Side-chain changes in a minibinder against an AraC effector-binding domain

The target is an AraC effector-binding domain-containing protein from Actinomycetes.

Target sequence: MSPMPAPYDAAEPATSCRITEAPEITTAVVVQHDFPMYDMPALMDGTFSHLAEALAAQGIRPIGPAFSLHHRAPVATADLEVGFPVDAPLTETLELPSDYEVIGSSIPGGRIAWISHIGAYGGLAEKWGAFTEQVGESDEQMTYPFWEFYVTEPHPDMNPATLRTDLFSLLEPRR

Starting minibinder: MTLKEWLEKYADNAAPLEYMMIGLIIEIRFLKKRADSPEDEEMIEELKELYEEAKKLVEELEQ

A model of the two together, with the target as the first chain:
């Protein structure tokens, strides 16, 4: 059972765009500024190989999936956060064995749009395209940040077609 | 580093290209909503071309 609040507690994937209010979520993250996208695999591995253990040493536990959050479009570089939603705020900086620093942060509350992707990560771009199109058919406007929850943990022997990734975007306030 | 330089660097690795495609889709949508100059329209077309080029490269890598 996930201790995450709605809408982050949905057991069933959202097969079409959903628009709802979401609460602010406390997180513990590695933050990068102008991070080269070529190095994303190293960032993800260096973070998630160590982060849960480092947090546990502080008495802090993940309460939801691994996630990434972007403050702008990640084309050549990214301004991003990667980490976990957590049960208590991290108030000090931690250093991981990979030399990344972990800080306390949050996923913002407010009106959001979201959808689920079921399938291999190679399908995420197409799903983002369909998602942005669905939001564009409404009166809502996406804004930053946007974030992804990696709901299913990958294993080497699993069928990638069963992976669930939830996609989220903050929405601009209505006029 | 320019977007062209990034594309050349990622040409044989699908994962960074796929992530860049996500960023391009989002940026294009954002700019379309706010476009109010010829420069904005030109930027949108440049991003679309880069997206299509990245998509072709990913398809080639998967063959």
């Amino acid at each position: 059972m996930s201790p995450m609040p709605a809408p982050y507690d949905a057991a069933e994937p959202a097969t079409s765009c959903r628009i709802t209010e979401a609460p602010e979520i406390t997180t513990a993250v590695v933050v990068q500024h102008d991070f080269p996208m070529y190095d994303m695999p190293a960032l993800m591995d260096g973070t998630f190989s160590h982060l849960a253990e480092a947090l546990a040493a502080q008495g802090i536990r993940p309460i939801g999936p691994a996630f990434s959050l972007h403050h702008r479009a990640p084309v050549a570089t990214a301004d991003l956060e990667v980490g976990f939603p957590v049960d208590a705020p991290l108030t000090e900086t931690l250093e991981l064995p990979s030399d990344y620093e972990v800080i306390g942060s949050s996923i913002p509350g407010g009106r959001i749009a979201w959808i689920s992707h079921i399938g291999a990560y190679g399908g995420l771009a197409e799903k983002w395209g369909a998602f942005t199109e669905q939001v564009g058919e409404s009166d809502e406007q996406m804004t930053y940040p946007f974030w992804e929850f990696y709901v299913t943990e990958p294993h080497p022997d699993m069928n990638p077609a069963t992976l669930r990734t939830d996609l989220f975007s903050l929405l601009e306030p209505r006029r | 580093m320019t977007l062209k330089e990034w594309l050349e660097k990622y040409a044989d690795n699908a994962a960074p290209l796929e992530y860049m495609m996500i960023g391009l889709i989002i940026e294009i949508r954002f700019l379309k909503k706010r476009a109010d100059s010829p420069e904005d329209e030109e930027m949108i077309e440049e991003l679309k071309e880069l997206y299509e080029e990245a998509k072709k490269l990913v398809e080639e890598l998967e063959q």

All structures and effects on binding described here are computed rather than measured, and they may be mistaken.

The first candidate, P16F+M20R, is predicted to diminish binding relative to the starting design, which remains the reference. In the binder's second helix, Pro16 rests against target Tyr38 and Met20 against target Val75. The mutant cannot be placed reliably on the target, so it offers no new contacts to examine. A bulky ring at 16 or a charge beside the nonpolar valine could be responsible, but the pair does not separate these possibilities.

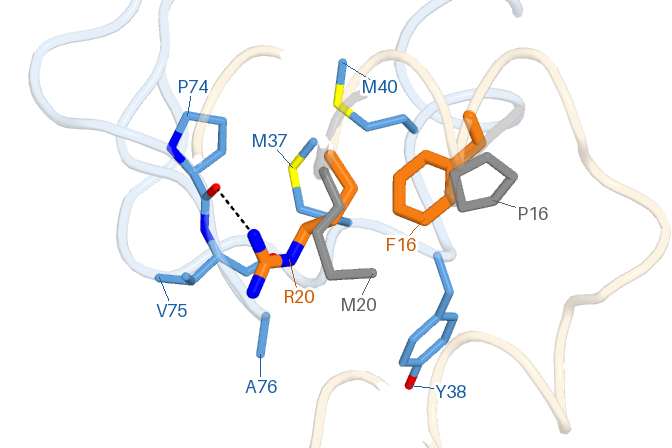
P16F+M20R near target Tyr38 and Val75, with old side chains in gray, new ones in orange and target residues in blue. These views use one predicted model apiece and draw its polar contacts as dashes; the text counts only contacts that most of the models share.

I25V is predicted to boost binding and becomes the reference. Binder Ile25 lies against target Gly129, whereas valine, one carbon smaller, meets target Trp128. Binder Asn13 also picks up target Tyr38. Glycine has no side chain to hold a neighbor away, so a shorter branched residue plausibly lets the binder settle closer to this target helix.

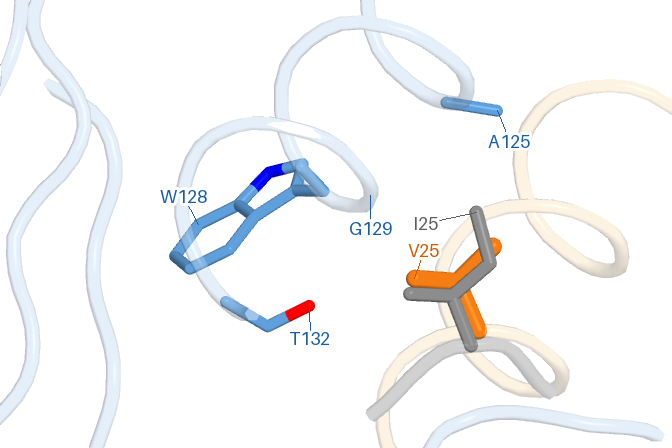
I25V beside target Trp128 and Gly129.

With K33D, the prediction is a large boost in binding, and the mutation is carried forward. Both side chains touch target Gln141, but lysine forms a salt bridge with target Glu172, while aspartate pairs with target Arg174. Binder Arg29 and Lys32 also gain salt bridges to target Glu133, and binder Arg34 hydrogen-bonds to the backbone of target Met142, although binder Glu18 slips from target Gly122. An acid in this very basic stretch of the binder probably helps its neighbors find partners too.

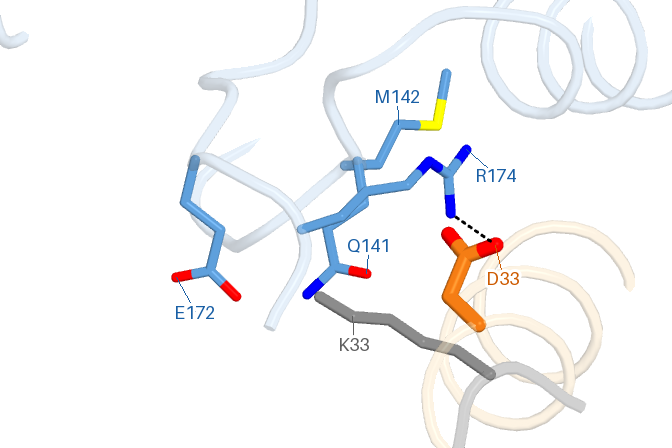
K33D with target Gln141, Glu172 and Arg174.

The double mutation Y19R+L24Y is predicted to boost binding, so both changes enter the reference. Binder Tyr19 lies against target Met37 and Met40. Arginine keeps Met37, meets target Pro74 and forms a salt bridge with target Glu148, using both its nonpolar stem and its charged tip. Binder Tyr24 only grazes target Val75, where leucine sat firmly. Elsewhere, binder Phe30 gains target Met142 and Thr143, while the first helix loosens somewhat. The salt bridge is an appealing explanation, but neither mutation is tested alone.

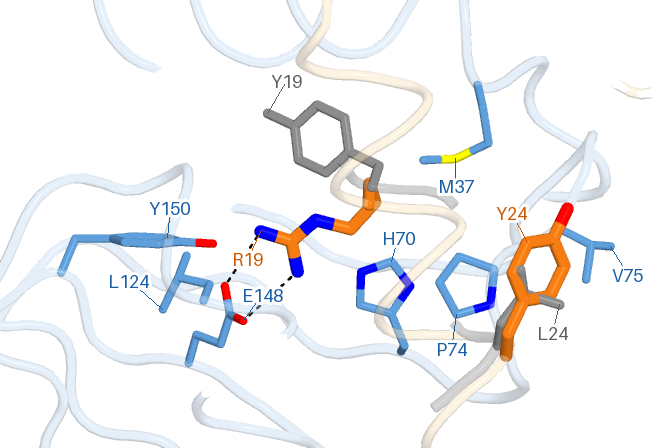
Y19R+L24Y among target Met37, Pro74, Val75 and Glu148.

I22Y+F30Y is predicted to diminish binding sharply and is set aside. Binder Ile22 nestles among target Leu124, Ala125, Trp128 and Phe146. Tyrosine retains these and adds a hydrogen bond to target Glu148, while binder Tyr30 keeps target Thr143 and Tyr144 but loses Met142. Binder Val25 leaves target Gly129, and binder Lys32 loses its salt bridge. A large polar ring in the hydrophobic patch may displace the helix, though either mutation could contribute. An added hydrogen bond does not guarantee a better design.

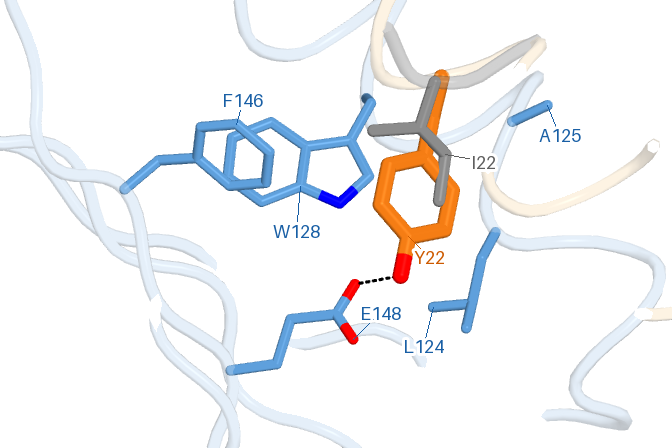
I22Y among target Leu124, Trp128, Phe146 and Glu148.

For P16I, a boost in binding is predicted, and this candidate takes over as the reference. Isoleucine touches target Met37 and Tyr38, just as proline does. The differences appear in the binder's first helix: Leu3 gains target Val75, and Trp6 trades target Tyr38 for Ala76 and Thr77. Binder Met20, meanwhile, leaves Val75. Replacing a rigid proline with a branched hydrophobic residue may let the helices sit more comfortably against this target loop.

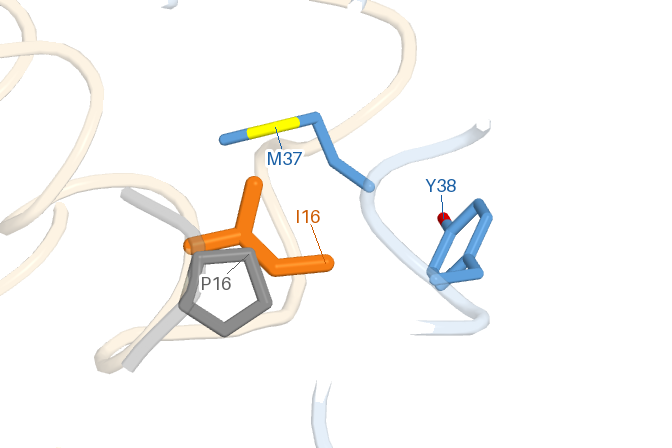
P16I against target Met37 and Tyr38.

K55Q is predicted to leave binding about the same, and the reference stands. Position 55 is in the binder's third helix, where neither lysine nor glutamine makes lasting contact with the target.

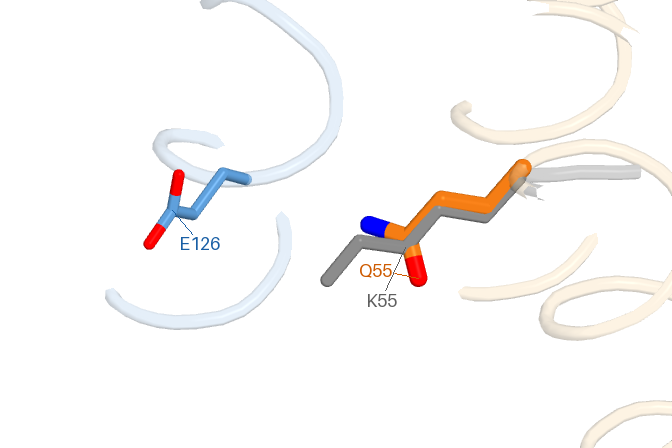
K55Q, shown with target Glu126.

Together, E18Q+M21Y are predicted to diminish binding greatly. In the reference, binder Glu18 just brushes target Gly122 and Ala125, and binder Met21 lies over Ala125. The mutant yields no dependable bound structure. Crowding against this target helix is a reasonable guess, but this candidate cannot show which mutation is responsible, and neither is kept.

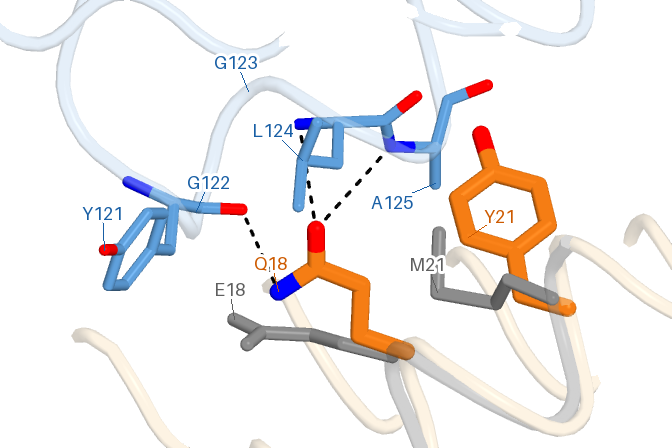
E18Q+M21Y along target Gly122, Leu124 and Ala125.

N13Y is expected to diminish binding, so asparagine stays. In the loop between the binder's first two helices, Asn13 lightly touches target Tyr38, while tyrosine finds no stable partner. Some contacts form elsewhere, including binder Ile16 with target Pro41, but binder Trp6 loses target Thr77, binder Tyr10 loses target Met37, and binder Asp33 parts from target Arg174. Asparagine readily adopts turn conformations, so it may matter mainly by shaping the loop.

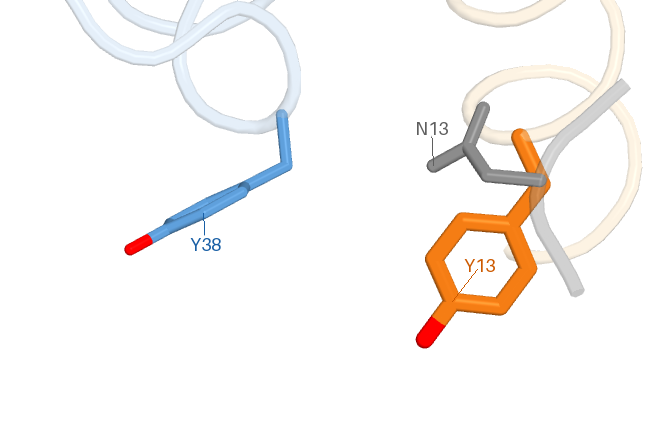
N13Y near target Tyr38.

With K55H, predicted binding is essentially unchanged, and lysine is retained. Histidine, like lysine and glutamine, does not engage the target steadily, which suggests a tolerant position outside the interface.

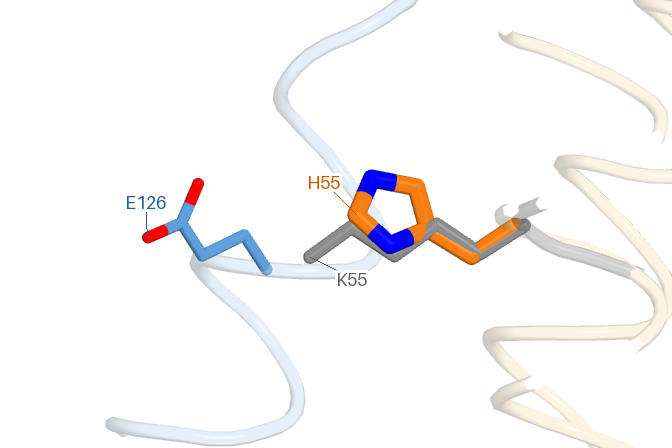
K55H, shown with target Glu126.

Y24N is predicted to diminish binding and is not adopted. In the current reference, binder Tyr24 rests on target Val75, a contact that the short, polar asparagine does not maintain. Binder Trp6, Tyr10 and Arg19 also lose target Thr77, Met37 and Pro74, respectively. The ring may help to steady the binder along this target loop.

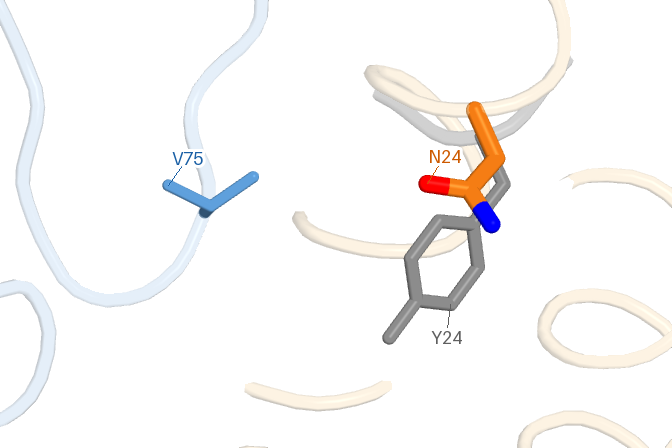
Y24N beside target Val75.

I22L is predicted neither to boost nor to diminish binding appreciably, leaving isoleucine in place. Leucine preserves the contacts with target Ala125, Trp128 and Phe146 and exchanges Leu124 for Pro74. Nearby, binder Arg19 gives up target Met37 and Pro74 but hydrogen-bonds to target His70. The patch seems to accept either branching pattern in an aliphatic side chain of this size.

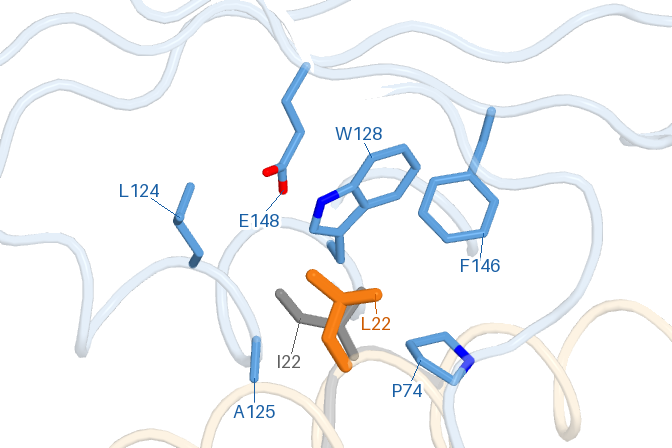
I22L among target Pro74, Leu124, Trp128 and Phe146.

The prediction for Y24W is diminished binding, and the reference keeps tyrosine. Despite its larger ring system, tryptophan only skims target Val75, and binder Trp6, Tyr10 and Arg19 lose the same contacts as with asparagine. Since a smaller and a larger residue both fall short, fit against the valine appears to matter more than surface area.

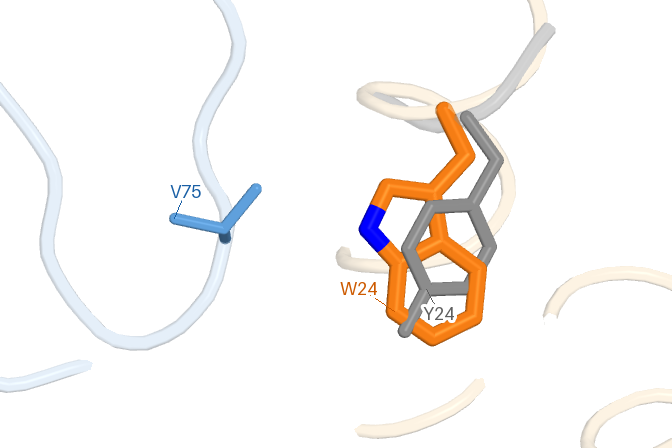
Y24W beside target Val75.

On its own, M21Y is predicted to diminish binding severely and is discarded. Methionine at this binder position covers target Ala125, whereas tyrosine leaves the complex without a trustworthy arrangement. This mutation is therefore enough to account for the result of E18Q+M21Y. A flexible methionine can probably bend into the tight space over alanine in a way that a rigid ring cannot.

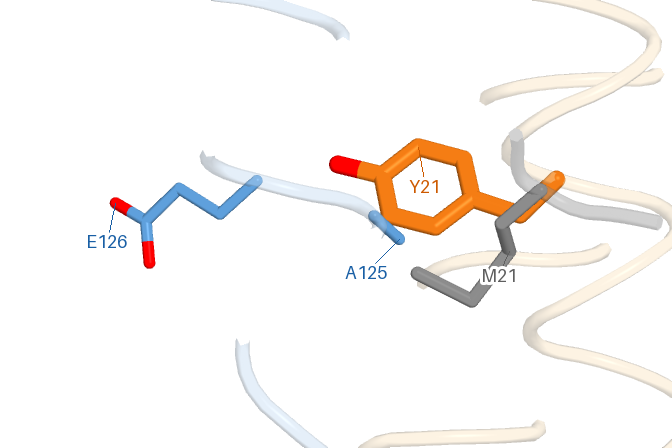
M21Y next to target Ala125 and Glu126.

F30M makes little difference to predicted binding, so phenylalanine remains. Methionine holds the ring's contacts with target Thr143 and Tyr144 and adds Met142, while binder Arg19, Arg29 and Arg34 each lose some packing. A sizeable nonpolar side chain seems to be sufficient here, aromatic or not.

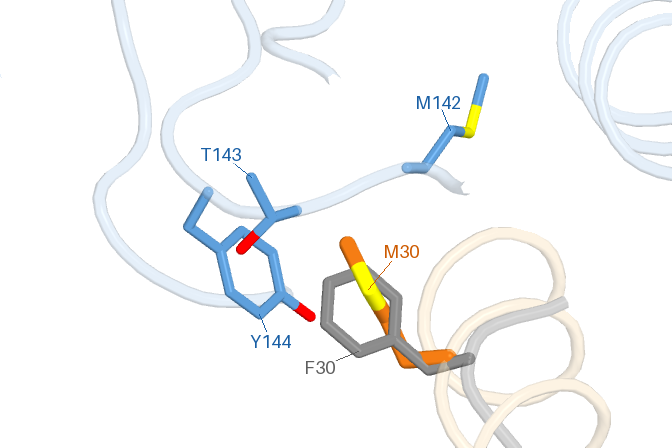
F30M against target Met142, Thr143 and Tyr144.

The candidate Y10M is predicted to diminish binding and is dropped. From the binder's first helix, both residues reach target Met37 and Tyr38, so the local partners do not explain the result. Further away, binder Glu18 gains hydrogen bonds to the target backbone, but binder Trp6 loses target Thr77, and binder Lys32 and Asp33 lose their salt bridges. The stiffer tyrosine may help to orient the whole binder.

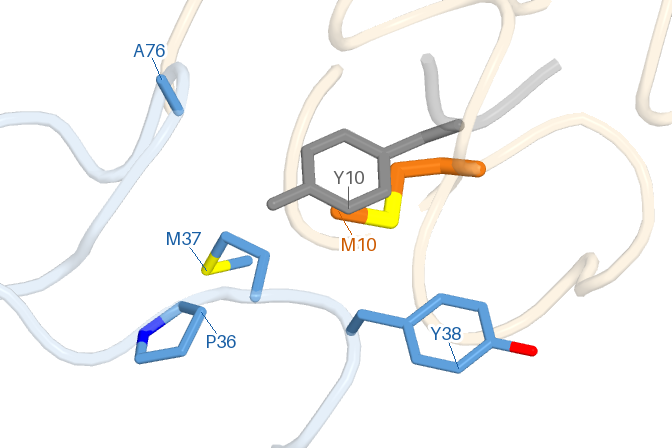
Y10M beside target Met37 and Tyr38.

Binding is predicted to diminish with N13V, and the reference is unchanged. Valine loses asparagine's light touch on target Tyr38, and binder Leu3 and Trp6 come away from the target loop spanning Val75 to Thr77. Both an aromatic and a branched replacement thus fare worse, consistent with asparagine supporting a turn that positions the first helix.

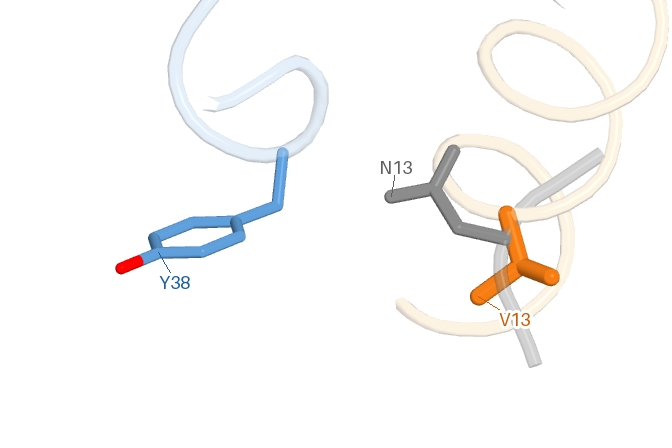
N13V near target Tyr38.

V25P+K55Q is predicted to diminish binding by a wide margin and is not carried forward. Binder Pro25 still touches target Trp128 and Gly129, as valine does, and position 55 stays out of contact. However, binder Tyr10 and Ile16 lose target Met37, and binder Arg19 loses target Pro74. Because K55Q alone is neutral, proline is the likely cause. It lacks the backbone NH needed for helical hydrogen bonding and may kink the main binding helix near its middle.

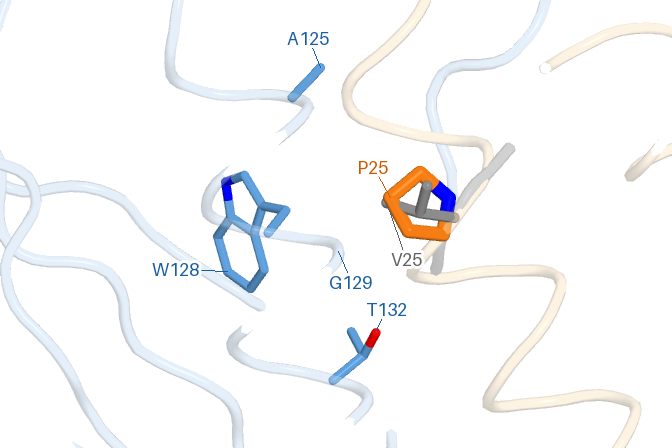
V25P beside target Trp128 and Gly129.

E18N is predicted to hold binding roughly level, and glutamate stays. Both side chains make only glancing contact with target Gly122 and Ala125, so neither the charge nor the extra length seems important at this binder position.

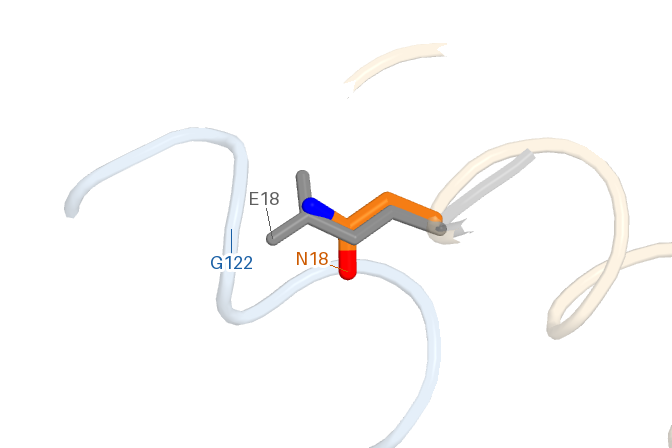
E18N near target Gly122.

The best design in the series is the reference carrying P16I+Y19R+L24Y+I25V+K33D. It is predicted to bind far better than the starting design, and its interface is modelled with confidence.

Final minibinder: MTLKEWLEKYADNAAILERMMIGYVIEIRFLKDRADSPEDEEMIEELKELYEEAKKLVEELEQ

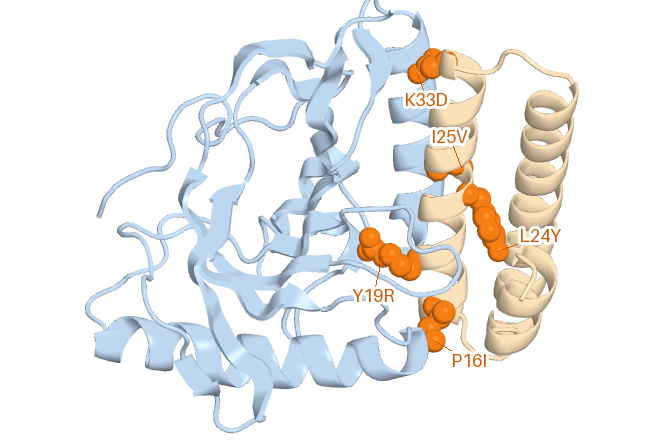
The final complex, with the target in pale blue, the binder in pale orange and side chains that differ from the start as orange spheres.

Against this target, the predictions favor a binder whose second helix presents compact hydrophobic side chains to the surface around target Ala125, Trp128 and Phe146. On the binder, that means flexible methionine at 21, isoleucine or leucine at 22 and valine at 25, alongside Ile26, which is in contact but never varied. Phenylalanine or methionine at 30 extends the packing to target Thr143 and Tyr144.

Complementary charges flank this center. The clearest predicted gain comes from binder Asp33 facing target Arg174, accompanied by binder Arg29 and Lys32 pairing with target Glu133 and binder Arg34 with target Glu172. Binder Arg19, reaching target Glu148, is favored in combination with Tyr24 on target Val75. Binder Tyr10 and Ile16 cover target Met37 and Tyr38, binder Leu3 and Trp6 hold the target loop from Val75 to Thr77, and asparagine is preferred at 13 in the connecting loop.

The predictions argue against tyrosine at binder position 21, proline at 25, asparagine or tryptophan at 24, methionine at 10, tyrosine or valine at 13, and tyrosines at 22 and 30 together. Binder positions 18 and 55 tolerate the single polar replacements tried, with no predicted gain.